Engineer: The target is an acyl carrier protein from Flavobacteriaceae: MKKDFLKNFESILDEEPNFKLEMNSKFRDLDEWDSLTALSLIVMLDEKYNVKLSGDQIKVFETLEDIFNIL

The starting binder is a nanobody: QVQLQESGGGLVQAGGSLRLSCAASGRTDSIIAMGWFRQAPGKEREFVATVYWSDGITVYADFVKGRFTLSRDNAKNMVYLQMNSLKPEDTAVYYCGAKTNYRTARRPENYAYWGQGTQVTVSS

A model of the two together, with the target as the first chain:
Amino acid sequence: MKKDFLKNFESILDEEPNFKLEMNSKFRDLDEWDSLTALSLIVMLDEKYNVKLSGDQIKVFETLEDIFNIL
Amino acid sequence: QVQLQESGGGLVQAGGSLRLSCAASGRTDSIIAMGWFRQAPGKEREFVATVYWSDGITVYADFVKGRFTLSRDNAKNMVYLQMNSLKPEDTAVYYCGAKTNYRTARRPENYAYWGQGTQVTVSS
């Protein structure tokens, strides 16, 4: 579900996002985005969706929808 | 409902090594990551290292510079911090913490459970 995914993605952030999260949002535009946030995402996807997000995939993905499409 | 118990602290000369252990008990199925923070007198609790429980990914603070190695034993619900090349600056109480959320490892506020701490003292 797209709504559940957006909620789960927001749960990896330490603070409220600096813009409204939508499926077309670019996750690297988040102020918090760094290597630690990327690790939190990888762990969350593995545990909640049983999906292994690779470093190569993160490098080519731009939007939340790109991530959602592999779930 | 998660209990954490540290052990392995002590007094060691500069350049020496110590291995800290942290045992988790209780409702450990909620644990996402376990790690170590340290607190010197008059200072705030400082991030040292954390390991993510399911995949073993580890994160280290910059000051570690390869001197410490964090490992886990999922079967025993244990994490271990091997501390080598210890310096007097490493003197602190070391706390084991456990996260049950997916927020970053760097903030102590993101950890739900804490141990009592184990003293590490490095003499010059």

Which site are we discussing?

Analyst: Target helix residues S11, I12, L36, T37, L39, S40, I42–M44 and D46–K48, plus loop residues L13–E15 and K52. Nanobody numbering is sequential. All structures and binding changes here are computed predictions, not observations.

Engineer: Do I57->G in CDR2 and R107->I in CDR3 undermine the starting design?

Analyst: Yes, predicted binding weakens. Neither design has a reliable pose, so contacts cannot explain why. The start remains the incumbent.

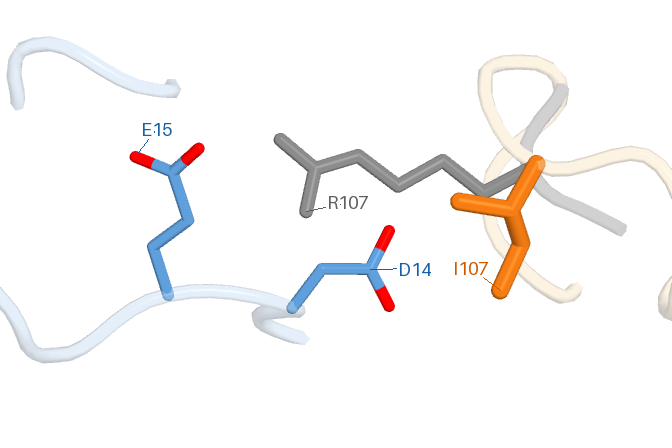
R107->I with target D14 and E15, the old side chain gray, the new orange and target residues blue. Only one of the repeated predictions is pictured each time, with dashes for its possible hydrogen bonds; the description keeps to bonds found in a majority of the models.

Engineer: Briefly: D55->L in CDR2 and binding?

Analyst: A large predicted improvement, making this candidate the incumbent. A defined pose emerges, with leucine against target V43 and D46. Aspartate probably suits neither that hydrophobic valine nor its negatively charged neighbour.

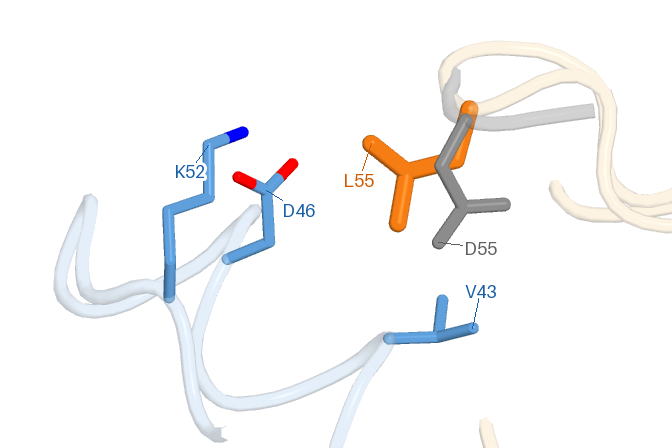
D55->L with target V43, D46 and K52.

Engineer: Describe the change in predicted affinity from Y102->Q in CDR3.

Analyst: Predicted affinity falls. Tyrosine lies against target I12, V43, M44, E47 and K48, with a hydrogen bond to E47 and a backbone hydrogen bond to S40. Glutamine keeps only I12 and M44, apparently too narrow to replace the ring, although binder S54 gains a hydrogen bond to target D46.

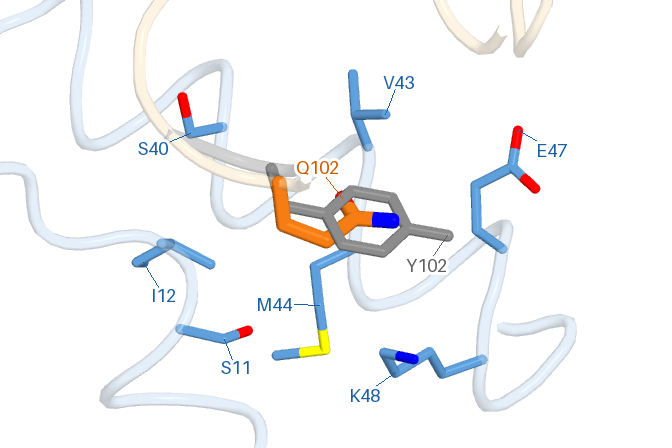
Y102->Q with target I12, V43, M44 and E47.

Engineer: Is the candidate with N110->D in CDR3 a poorer binder than the incumbent?

Analyst: Yes, it is predicted to be far poorer. Asparagine hydrogen-bonds to target D14, whereas the candidate has no dependable pose. Aspartate cannot donate that bond and probably repels D14.

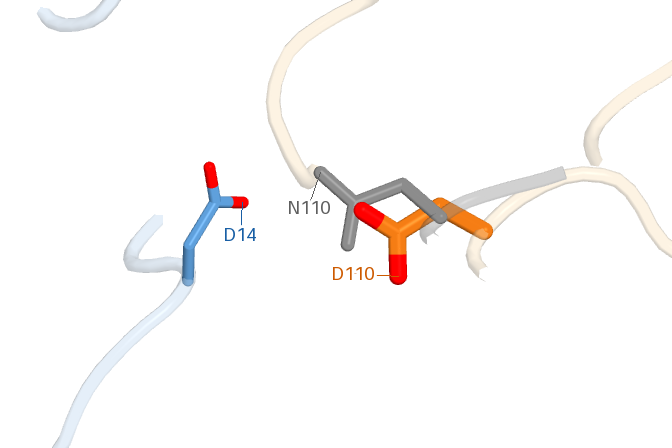
N110->D with target D14.

Engineer: Does T104->K in CDR3 undermine what the incumbent does well?

Analyst: No, predicted binding keeps pace, and threonine stays. Lysine gives up the side-chain hydrogen bond to target D14 but adds salt bridges to E32 and D34 and hydrogen bonds to T37 and the E32 backbone. Meanwhile binder R106 loses its bridge to target D34, and binder R107 its packing against target E15. Gains and losses seem to cancel.

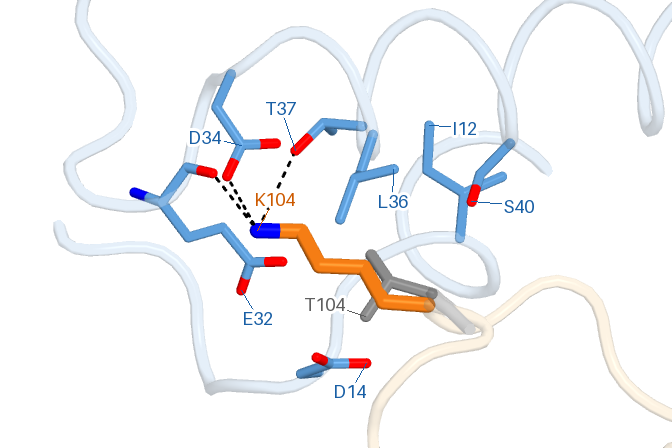
T104->K with target D14, E32, D34 and T37.

Engineer: Briefly: Y102->I and binding?

Analyst: It greatly impairs predicted binding. The candidate cannot be placed reliably on the target. Branched isoleucine presumably cannot cover what the flat ring spans, suggesting that hydrophobicity alone is insufficient.

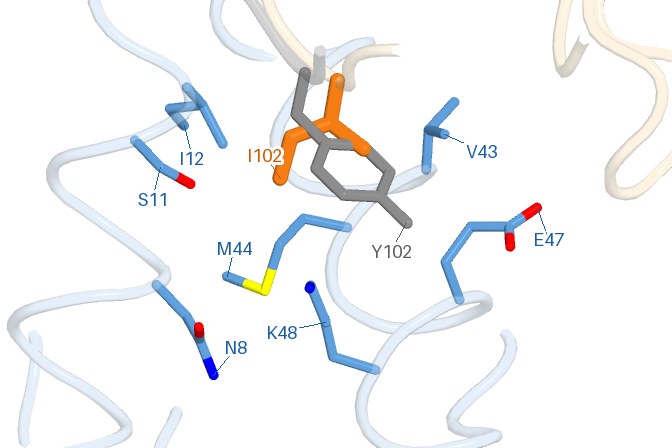
Y102->I with target I12, V43, M44 and E47.

Engineer: How does predicted affinity change with L55->F?

Analyst: Predicted affinity falls. Phenylalanine keeps target D46 but trades V43 for I42 and K52. Binder S54 gains a hydrogen bond to target D46, while binder Y102 loses its bond to target E47. The bulkier residue may shift the fit.

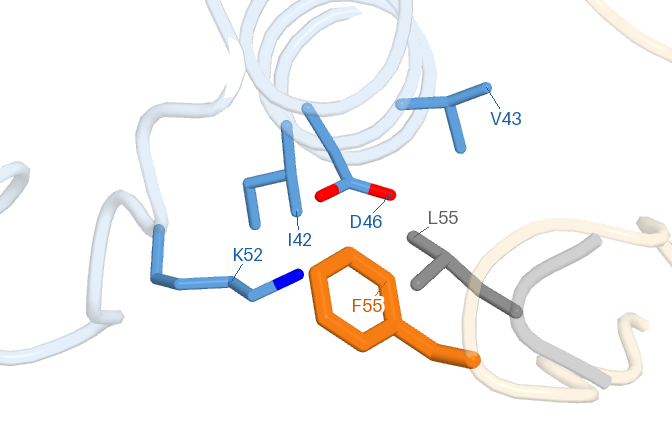
L55->F with target I42, V43, D46 and K52.

Engineer: Is the T104->R candidate a poorer binder than the incumbent?

Analyst: Yes, far poorer by prediction. Arginine incurs the same losses as lysine, including the side-chain hydrogen bond to target D14. It bridges to target D34, and binder S54 bonds to target D46, but lysine's links to target E32 and T37 are absent. That smaller compensation may explain the difference.

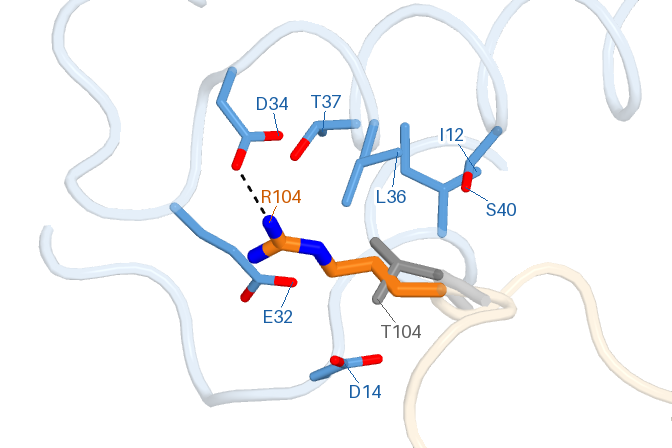
T104->R with target D14, E32, D34 and T37.

Engineer: Does Y102->F undermine the incumbent's fit?

Analyst: No, it builds on it, improving predicted binding and becoming the incumbent. Phenylalanine retains the ring's packing and the backbone bond to target S40. The hydrogen bond to target E47 goes, but binder I32 in CDR1 now rests against that residue. Stripping water from the hydroxyl may cost more than its bond repays.

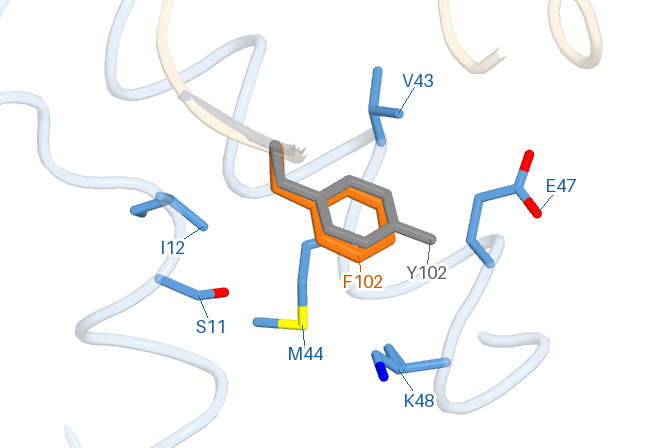
Y102->F with target I12, V43, M44 and E47.

Engineer: Briefly: L55->P and binding?

Analyst: Modelled binding is severely impaired. Proline keeps target V43 but loses D46, and binder I32 no longer rests against target E47. Its short reach and constrained backbone probably fit this loop poorly.

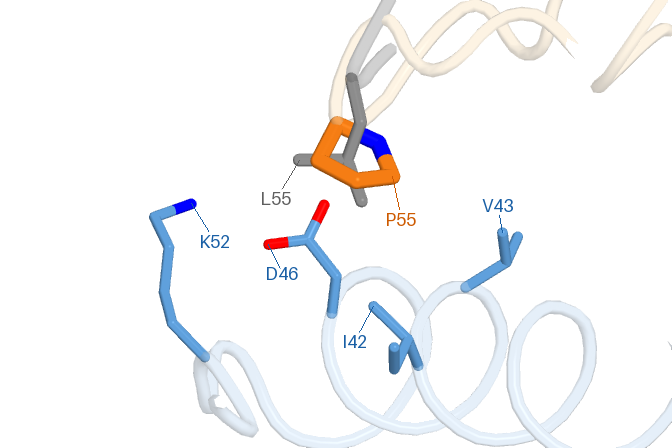
L55->P with target I42, V43, D46 and K52.

Engineer: Describe the change in predicted affinity from Y52->R in CDR2.

Analyst: Predicted affinity falls sharply. Tyrosine covers target L39 and V43, while arginine leaves no trustworthy pose. A charge is probably costly against these hydrophobic side chains.

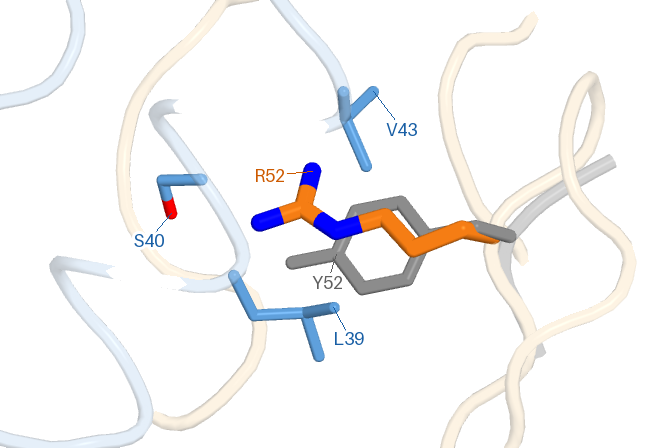
Y52->R, overlaid on the earlier design's pose, with target L39, S40 and V43.

Engineer: Is the candidate with R103->K in CDR3 a poorer binder?

Analyst: No, it is predicted to be about equivalent, and arginine stays. Both residues merely graze target S11, I12, L13, D14 and S40, so exchanging one positive side chain for another probably disturbs little.

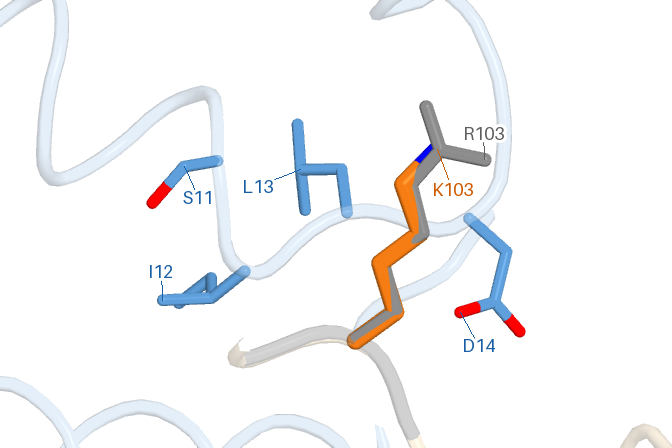
R103->K with target S11, I12, L13 and D14.

Engineer: Do Y52->L and S54->D, both in CDR2, undermine the incumbent?

Analyst: Yes, predicted binding suffers greatly, and the pose becomes uncertain. Leucine may cover target L39 and V43 less well, while aspartate replaces serine's hydrogen bond to target D46 with likely repulsion. Neither edit can be blamed alone.

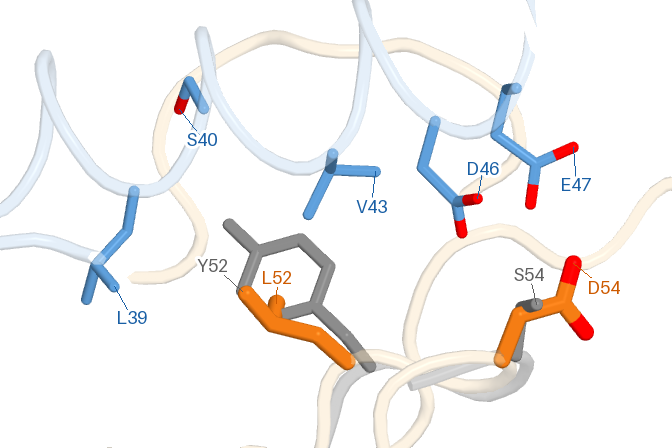
Y52->L and S54->D with target L39, V43, D46 and E47.

Engineer: Briefly: A105->V with R106->S in CDR3, and binding?

Analyst: They improve predicted binding, and both join the incumbent. Position 105 has no persistent target contact before or after. Serine loses arginine's salt bridges to target D14 and D34 and only brushes L36. Binder V59 and R107 also lose packing against target L36 and E15, respectively. These contacts do not explain the gain, and neither edit is isolated.

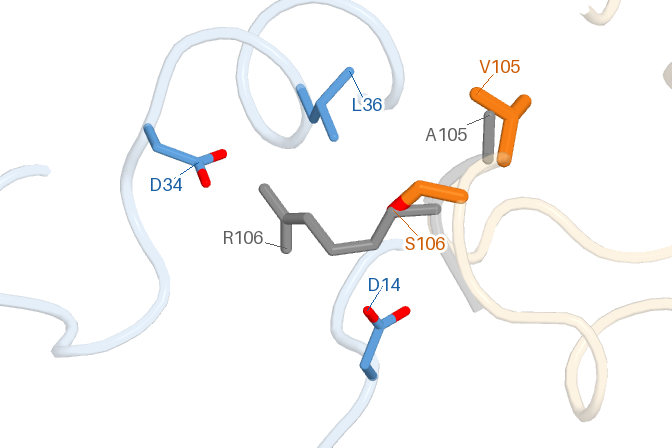
A105->V and R106->S with target D14, D34 and L36.

Engineer: How does predicted affinity respond to L55->F on this incumbent?

Analyst: Predicted affinity falls again. The ring leaves target V43 for I42 while keeping D46. Binder S54 gains a hydrogen bond to target E47, and binder V59 regains target L36, apparently without compensating. Both phenylalanine candidates suggest that leucine's fit against V43 matters.

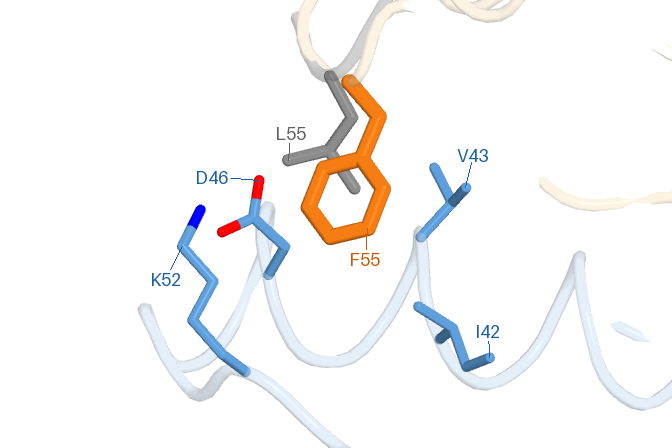
L55->F with target I42, V43, D46 and K52.

Engineer: Is the candidate with I32->V and R103->Y a poorer binder?

Analyst: Yes, it is computed to be much poorer. The shorter valine only skims target V43 and E47, where isoleucine sits against E47. Tyrosine adds target S11 and L13 to arginine's contact with D14, and binder S54 bonds to target D46. Lost CDR1 packing or lost positive charge near D14 could be responsible.

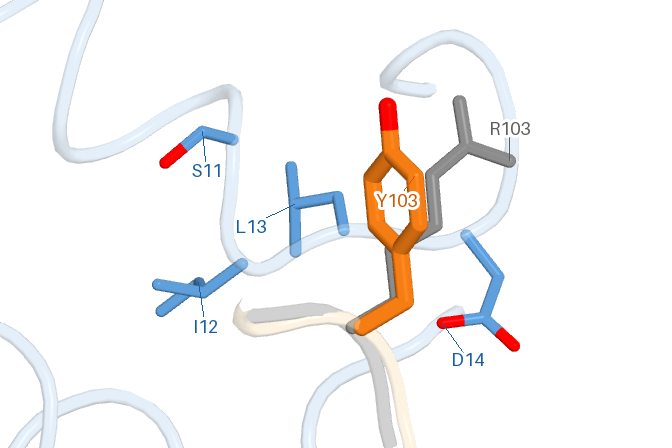
R103->Y with target S11, I12, L13 and D14.

Engineer: Do V59->W in CDR2 and F102->V undermine the incumbent?

Analyst: Yes, predicted binding drops steeply. Tryptophan presses against target S35, L36 and L39, and binder S54 bonds to target D46. However, V102 contacts only target S11, I12 and M44, losing V43, E47, K48 and the backbone bond to S40. Ring loss fits the earlier results at 102, though tryptophan's effect cannot be separated.

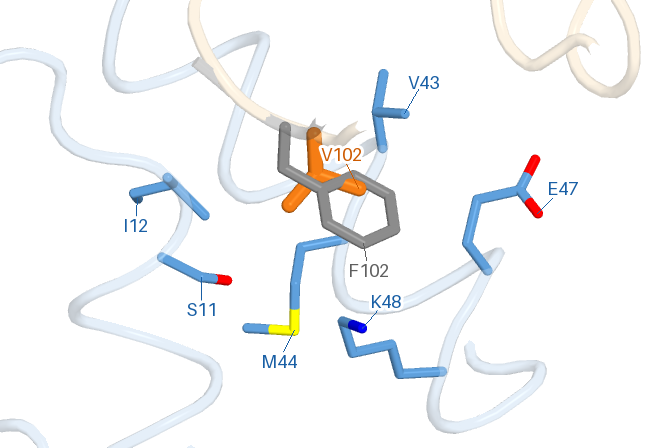
F102->V with target I12, V43, M44 and E47.

Engineer: Which design is best overall?

Analyst: The one carrying D55->L, Y102->F, A105->V and R106->S, with a confidently modelled interface and far better predicted binding than the start: QVQLQESGGGLVQAGGSLRLSCAASGRTDSIIAMGWFRQAPGKEREFVATVYWSLGITVYADFVKGRFTLSRDNAKNMVYLQMNSLKPEDTAVYYCGAKTNFRTVSRPENYAYWGQGTQVTVSS

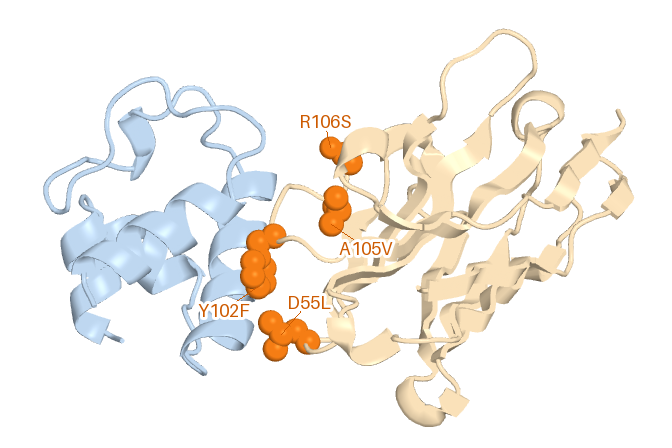
The final complex, target pale blue and binder pale orange, with side chains that differ from the start as orange spheres.

Engineer: What does this target want from a binder?

Analyst: The predictions favor hydrophobic cover for its helices. That means an aromatic ring at binder 102, preferably phenylalanine, across target I12, V43 and M44, leucine at binder 55 against target V43, and tyrosine at binder 52 over target L39 and V43. Binder I32 and I57 add packing against target E47 and L39, respectively.

At the acidic loop, they favor hydrogen-bond donors: binder T104 and N110 bond to target D14, while binder R107 forms salt bridges with target D14 and E15. More salt bridges are not automatically better, since binder V105 with S106 is preferred despite losing some.

On the binder, the predictions argue against aspartate at 55 or 110, arginine at 52 or 104, proline or phenylalanine at 55, and giving up the ring at 102.